Interviewer: The target is a bacterial SMI1/KNR4 family protein: MKLLNAKELYDTFEYPESFQKVVELNLIDYDLWYLMSNEQVLTRIEGLKNRYPNRKLIPFARRDDSDDIACFEIGKADKVEIIHDFTGVGYEQRKEFETFWDWFKSAIDEMVEYNE

The starting antibody Fv, numbered sequentially along each chain, is: VH: EVQLQESGPSLVKPSQTLSLTCSVTGDLDTNDSWSWIRKFPGNKLEYMGYISYTGRTYYHPSLKSRISITRDTSKNQYYLQLNSVTTEDTATYYCASGGGDVWGAGTTVTVSS VL: DIVLTQSPATLSVTPGDSVSLSCRASQSDDNDTHWYQQKSHESPRLLIKYASDLLSGIPSRFSGSGSGTDFTLSINSVETEDFGMYFCQQIFLRRFTFGGGTKLEIK

The predicted pose of the binder on its target:
């Protein structure tokens, strides 16, 4: 999986080193959660700009049993925000994780629970 | 805007295979997984399964032995196949986006001799 | 499997009334409860996700509440276009379950 160029997303955005490490290790699919392809990210970011124009969200993971996506946001380092896409402005953020690793552990915990 | 349309036969005989197509058109900016749901006479809804962007499928356990969901991504078409139908499979069949925010119009299928 | 019990089965009201529809789950699911409306001859329409999060384009007279096993859909001042079926749904680790529905009808 190849990371997108930061210029293709937002001028000042760089992926967190933690996320880059996961991509480098080819840890892409966690059964429930999975990392989005570059095509999915580019398509989704255009939709998010239209639906939530006051936010600068960078989607990076999704799941298929809901329309939730995991996002970084400009200015928030490696914090991860879970977005209920297609809800009205002000209802879109379900929860957040202080770091990418916190989200990653949660995603793996769900995979384990589903498969036990 | 995403639009979904179900198509297929309205009448299927018992023991045959029910085959339906979901055609997806419009702006596909977010929805990469697609579900099949059916509504029985008497207004009972049953979730049948989904197919993901990667082609992975997940089926309701009660249907797992009889159901197949497939796709043709070049046509943006998603297919439901339900084997060995009985009169209890008579229902209105819907396709929907994975999040449930967009549904097709539905197609009514009667299973009868 | 989770069983969702919706009550009442039928609720007859006059436009302008405020109503509450109940969904009770056999197990707790951390607020993964969703609400759909289905009018006669129409497809289901998602109203609320995760117990209380209103979808874009849904009128503000609709609201959802609840947690654990007890969930409520409220409609403040029912309008004539609101009559129809209402279904709750829960999703838990790829297990999708619908309630039996409540019919909201004109008195």
């Amino acid at each position: 999986m190849k990371l997108l160029n930061a210029k293709e997303l937002y001028d000042t955005f760089e992926y967190p080193e933690s996320f880059q490490k996961v991509v480098e290790l080819n840890l892409i699919d966690y059964d429930l959660w999975y990392l989005m392809s570059n095509e999915q990210v580019l398509t989704r970011i255009e939709g998010l700009k239209n639906r939530y124009p006051n936010r600068k969200l960078i989607p990076f993971a999704r799941r298929d049993d809901s329309d939730d996506i995991a996002c970084f946001e400009i200015g928030k380092a490696d914090k991860v925000e879970i977005i209920h896409d297609f809800t009205g402005v002000g209802y879109e953020q379900r929860k957040e994780f202080e770091t990418f690793w916190d989200w990653f552990k949660s995603a793996i915990d769900e995979m384990v629970e589903y498969n036990e | 805007e995403v639009q979904l349309q179900e198509s297929g036969p309205s009448l299927v005989k018992p023991s045959q295979t029910l085959s339906l197509t979901c055609s997806v058109t419009g702006d596909l900016d977010t929805n990469d997984s697609w579900s099949w749901i059916r509504k029985f006479p008497g207004n009972k809804l049953e979730y049948m399964g989904y197919i993901s962007y990667t082609g992975r499928t997940y089926y309701h356990p009660s249907l797992k032995s009889r159901i197949s969901i497939t796709r043709d991504t070049s046509k943006n078409q998603y297919y439901l196949q339900l084997n060995s139908v009985t009169t209890e499979d008579t229902a209105t069949y819907y396709c929907a986006s994975g999040g449930g925010d967009v549904w097709g119009a539905g197609t009514t299928v009667t299973v009868s001799s | 499997d989770i069983v969702l019990t919706q009550s009442p089965a039928t609720l007859s009201v006059t436009p302008g009334d405020s109503v509450s529809l109940s969904c009770r789950a056999s197990q707790s699911d951390d607020n993964d409860t969703h609400w759909y409306q289905q009018k006669s001859h129409e497809s289901p329409r998602l109203l609320i996700k995760y117990a209380s999060d209103l979808l874009s384009g849904i009128p503000s007279r609709f609201s959802g509440s609840g947690s654990g096993t007890d969930f409520t859909l409220s409609i403040n001042s029912v309008e004539t276009e609101d009559f129809g079926m209402y279904f709750c749904q829960q999703i838990f680790l790829r297990r999708f379950t619908f309630g039996g529905g409540t019919k909201l009808e004109i008195k």

Designer: Nothing here is measured; all structures and outcomes are computed predictions.

Interviewer: What happens with heavy-chain S33I in CDR-H1 and light-chain K49Y in the framework?

Designer: The ranking barely moves, so the start remains the template. Heavy-chain residue 33 shifts from target D64 to D65. Light-chain Y49 rests against target H84, giving up lysine's salt bridge to D67 and hydrogen bond to the D85 backbone. New heavy-chain contacts may compensate.

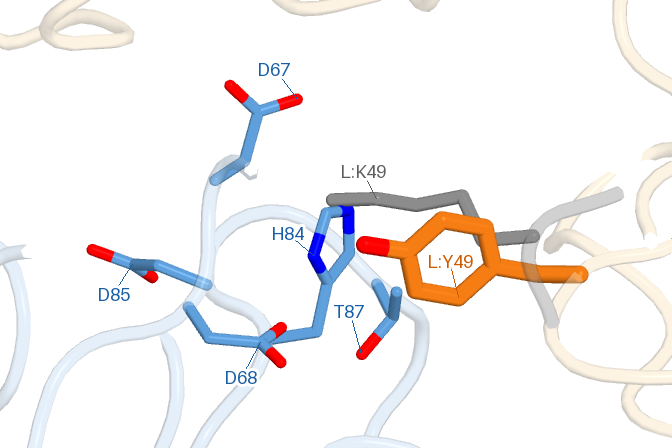
Light-chain K49Y, with the old side chain gray, the new one orange, and target residues including D67, H84 and D85 blue. Each close-up shows one of several predicted models, with close polar atoms joined by dashes; the text goes by what most predictions agree on, which may be fewer bonds.

Interviewer: And heavy-chain D29Y, R56Y and D101S, one in each CDR?

Designer: The predicted effect is strongly negative, and no reliable binding arrangement emerges. Heavy-chain D29 paired with target R51, and heavy-chain R56 with target D29 and D31. Losing those salt bridges could explain it, though no mutation is isolated.

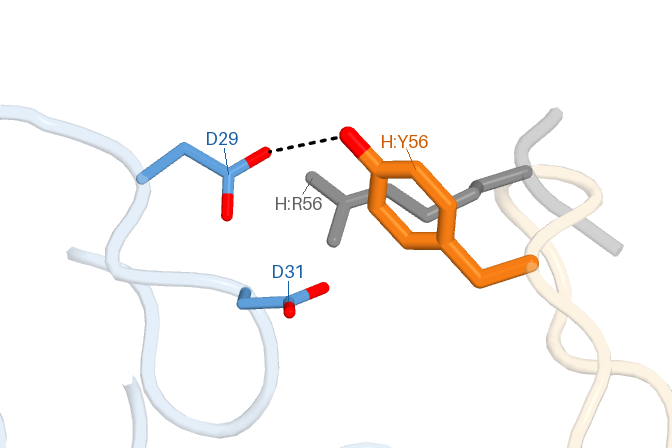
Heavy-chain R56Y with target D29 and D31.

Interviewer: What about heavy-chain T30E in CDR-H1?

Designer: It ranks about level and isn't kept. Glutamate lies against target T43, replacing contacts with R44, R62 and F86, so threonine seems dispensable.

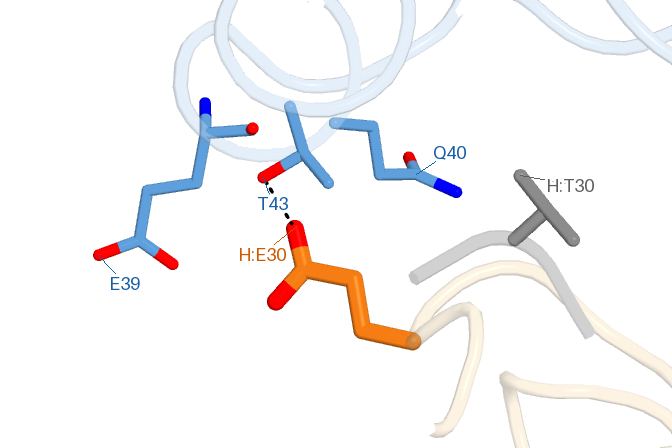
Heavy-chain T30E near target Q40 and T43, with the old binder laid onto the new pose.

Interviewer: Suppose heavy-chain Y50F joins light-chain L54F and R94N?

Designer: That is a poorer predicted binder. The CDR-H2 phenylalanine keeps target D64 but loses D65, and the CDR-L2 one loses a backbone hydrogen bond to G88. In CDR-L3, the short, neutral asparagine gives up arginine's salt bridge to target D31. Any of these could contribute.

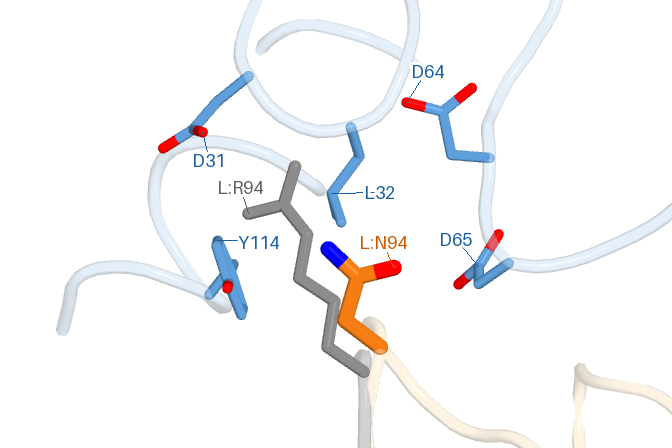
Light-chain R94N with target D31, D65 and Y114.

Interviewer: How does heavy-chain S33Y fare alone?

Designer: It ranks lower. Tyrosine still touches target D64, but the light chain loses contacts with target D68, D85 and G88. The large ring may disturb how the antibody sits.

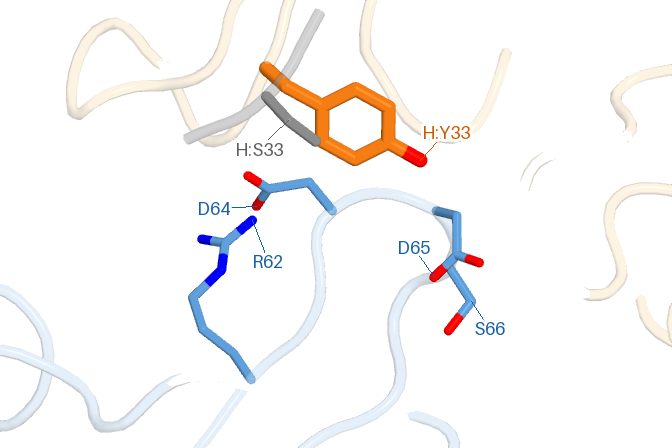
Heavy-chain S33Y beside target D64 and D65.

Interviewer: And heavy-chain Y53L in CDR-H2 with light-chain R94P?

Designer: The calculation heavily disfavors them, and the complex becomes uncertain. The tyrosine lay against target Q40, while the arginine engaged D31, L32, D65 and Y114. Proline lacks both charge and a backbone hydrogen-bond donor, though the leucine may share responsibility.

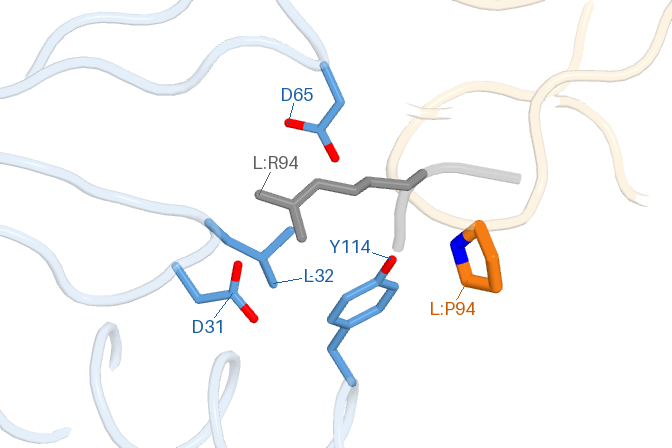
Light-chain R94P near target D31 and D65, with the variant laid onto the earlier pose.

Interviewer: What does heavy-chain D101T do in CDR-H3?

Designer: It is expected to be a much stronger binder and becomes the template. Aspartate sat near the equally negative target D67. Threonine probably relieves that repulsion while still touching F86. Light-chain L55 also reaches F86, and light-chain K49 switches from target D67 to D68.

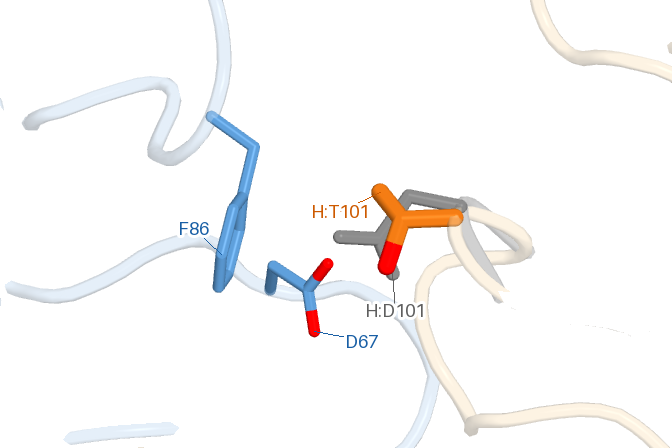
Heavy-chain D101T with target D67 and F86.

Interviewer: And heavy-chain T101I?

Designer: The prediction is essentially unchanged, so threonine stays. Isoleucine also rests on target F86, suggesting the hydroxyl is unnecessary.

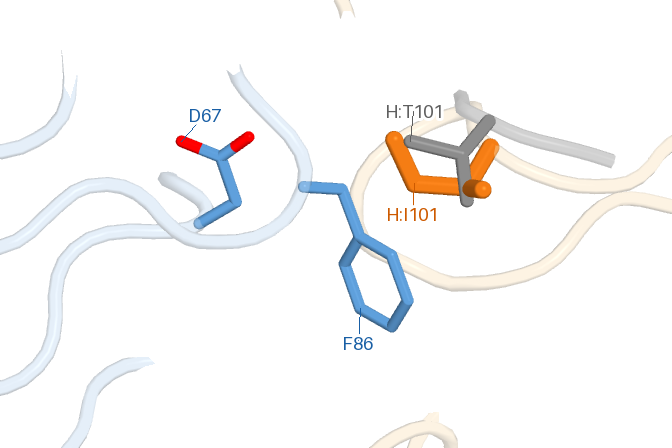
Heavy-chain T101I with target D67 and F86.

Interviewer: What about heavy-chain S33N and Y53F?

Designer: The predicted effect is positive, and both enter the template. Asparagine keeps the hydrogen bond that serine now makes to the target D64 backbone. Phenylalanine adds target Y34 to its Q40 contact. Heavy-chain Y50 gains a hydrogen bond to D64, and light-chain R94 a salt bridge. Either mutation could be responsible.

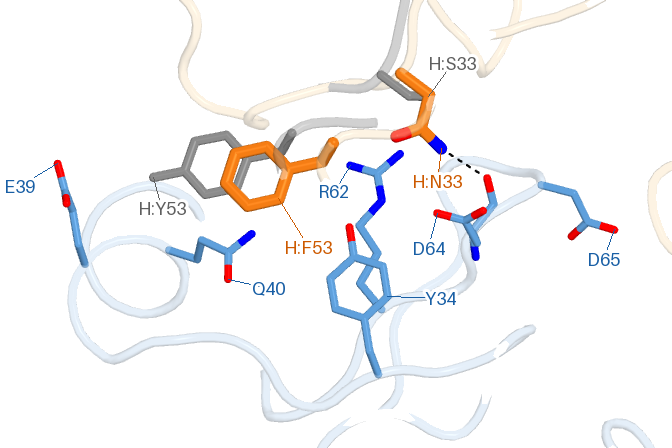
Heavy-chain Y53F and S33N with target Y34, Q40 and D64.

Interviewer: And heavy-chain T54L in CDR-H2?

Designer: It is neither favored nor disfavored, and the template stands. Threonine had no consistent partner. Leucine reaches target Y34, but heavy-chain F53 loses it, so this looks like an exchange.

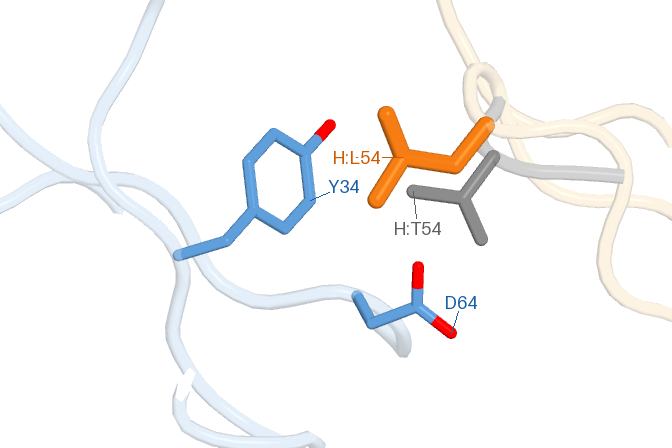
Heavy-chain T54L near target Y34 and D64.

Interviewer: How about heavy-chain R56K with light-chain R94Y?

Designer: This design is expected to bind more weakly. Lysine keeps the salt bridge to target D31 but loses the one to D29. Tyrosine preserves much of the packing, but cannot form salt bridges with target D31 and D64. Reduced charge pairing is a plausible cause.

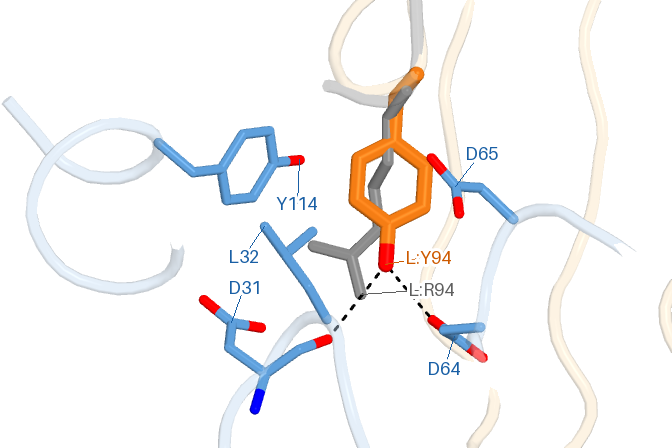
Light-chain R94Y with target D31, D64 and Y114.

Interviewer: What comes of light-chain D53Y in CDR-L2?

Designer: It ranks far lower. Aspartate touched target Y91 and formed a salt bridge with target R94. Tyrosine moves to T87 and G88, and neighboring light-chain S52, L54 and S56 lose contacts too. The aspartate seems to anchor this loop.

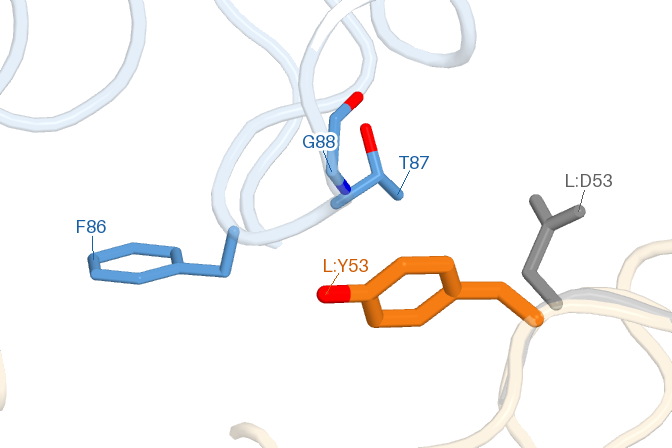
Light-chain D53Y near target T87 and G88, with the old binder laid onto the new pose.

Interviewer: And heavy-chain T30M with light-chain D53E and L55N?

Designer: They give a much poorer predicted binder, with a shifted pose. Methionine loses target R44, R62 and F86, and asparagine loses leucine's hydrophobic contact with F86. Glutamate, though still acidic, leaves target R94 for T87 and G88. Length may matter there as well as charge, but the mutations can't be separated.

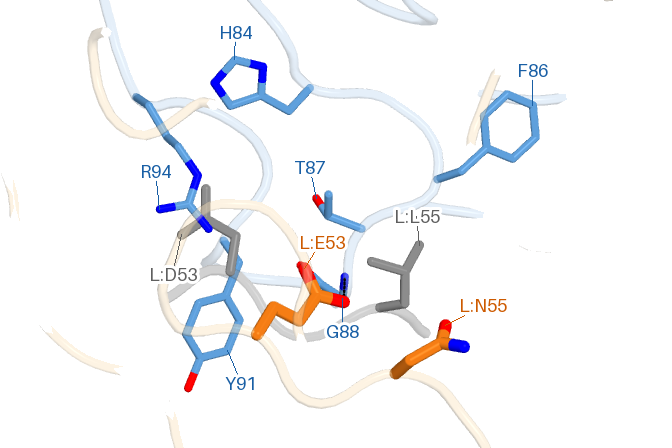
Light-chain D53E and L55N with target F86, T87, G88 and R94.

Interviewer: What does heavy-chain T101H do?

Designer: It is strongly disfavored by the calculation. Histidine keeps target F86 and adds a hydrogen bond to D67, but heavy-chain T30 and D32 lose their bonds to target R62. The ring may fit less well than branched threonine or isoleucine.

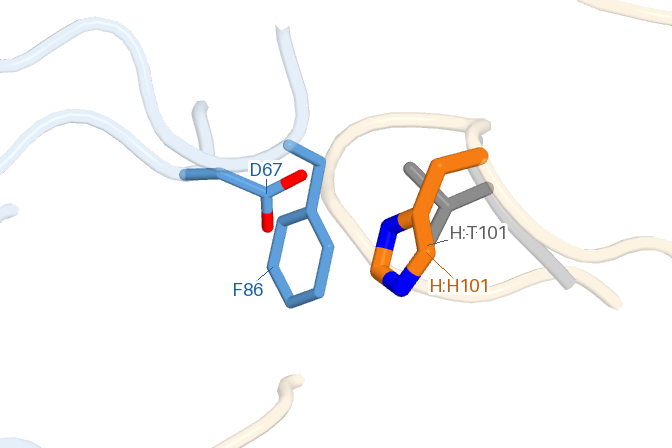
Heavy-chain T101H with target D67 and F86.

Interviewer: Suppose heavy-chain L28F is combined with light-chain S52D and R94Y?

Designer: The predicted effect is large and negative. In CDR-H1, phenylalanine loses leucine's faint contact with target T43. In CDR-L2, aspartate turns a hydrogen bond with target R94 into a salt bridge. Tyrosine again forfeits the salt bridges to target D31 and D64, a possible cause, though the contacts don't fully explain the drop.

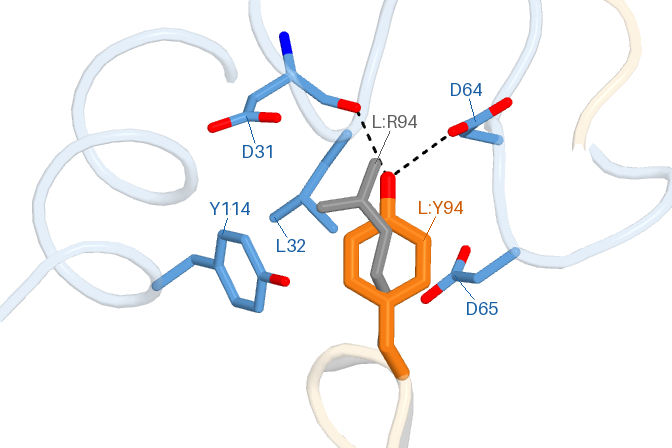
Light-chain R94Y with target D31, D64 and D65.

Interviewer: And heavy-chain T30A and G98V with light-chain N31D?

Designer: The design ranks higher and becomes the template. Alanine retains only target R44. The other two positions previously had no stable partner: valine in CDR-H3 now rests against target D65, and aspartate in CDR-L1 pairs with target R94. These additions may explain the gain, though neither is isolated.

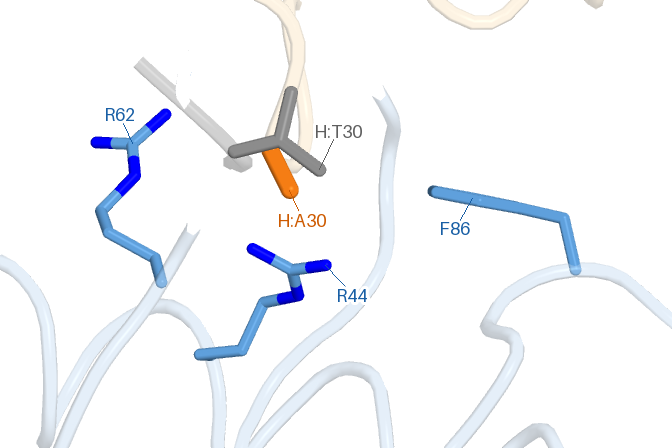
Heavy-chain T30A with target R44, R62 and F86.

Interviewer: What about light-chain S56L and L93H?

Designer: The predicted effect is neutral, so neither is kept. In CDR-L2, leucine retains the backbone hydrogen bond to target F86 and adds contacts with R51 and G88. In CDR-L3, histidine keeps target Y114 but loses E113. Hydrogen bonds lost elsewhere may offset the added packing.

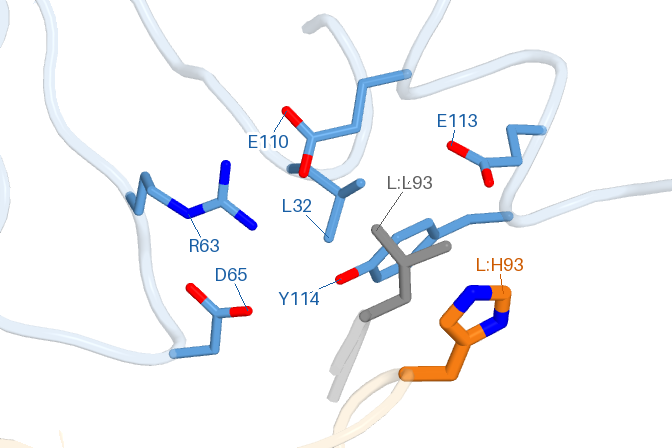
Light-chain L93H near target E113 and Y114.

Interviewer: Which design is best overall?

Designer: The one carrying heavy-chain T30A, S33N, Y53F, G98V and D101T with light-chain N31D. It ranks far above the start, with a confidently predicted interface: VH: EVQLQESGPSLVKPSQTLSLTCSVTGDLDANDNWSWIRKFPGNKLEYMGYISFTGRTYYHPSLKSRISITRDTSKNQYYLQLNSVTTEDTATYYCASVGGTVWGAGTTVTVSS VL: DIVLTQSPATLSVTPGDSVSLSCRASQSDDDDTHWYQQKSHESPRLLIKYASDLLSGIPSRFSGSGSGTDFTLSINSVETEDFGMYFCQQIFLRRFTFGGGTKLEIK

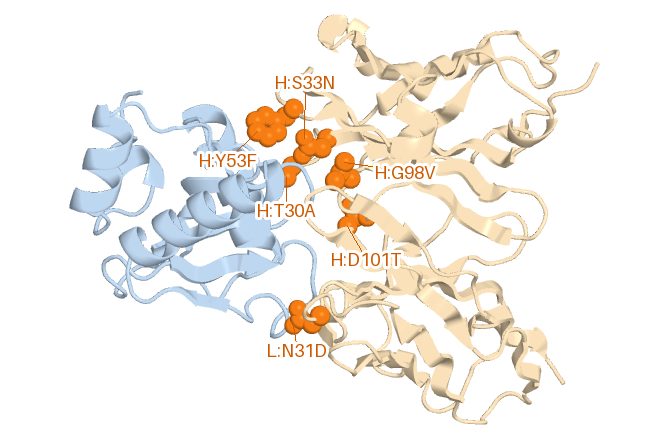
The whole final complex, with the target pale blue, the binder pale orange and side chains differing from the start as orange spheres.

Interviewer: What does this target want from a binder?

Designer: The predictions favor matched charges. Light-chain R94 and heavy-chain R56 face the acidic patch of target D29, D31 and D64. Light-chain D31 and D53 meet target R94, while heavy-chain D29 and D32 meet target R51 and R62. Of these, only light-chain D53 is tested alone.

They also favor an uncharged, branched side chain at heavy-chain 101, beside light-chain L55 on target F86. The best design places heavy-chain N33, Y50 and V98 against target D64 and D65, and heavy-chain F53 against target Y34. Light-chain L54 and S56 supply backbone hydrogen bonds to target G88 and F86.

The calculations argue against aspartate or histidine at heavy-chain 101, and tyrosine at heavy-chain 33 or light-chain 53. Every design replacing light-chain R94 also ranks lower, though always alongside other mutations.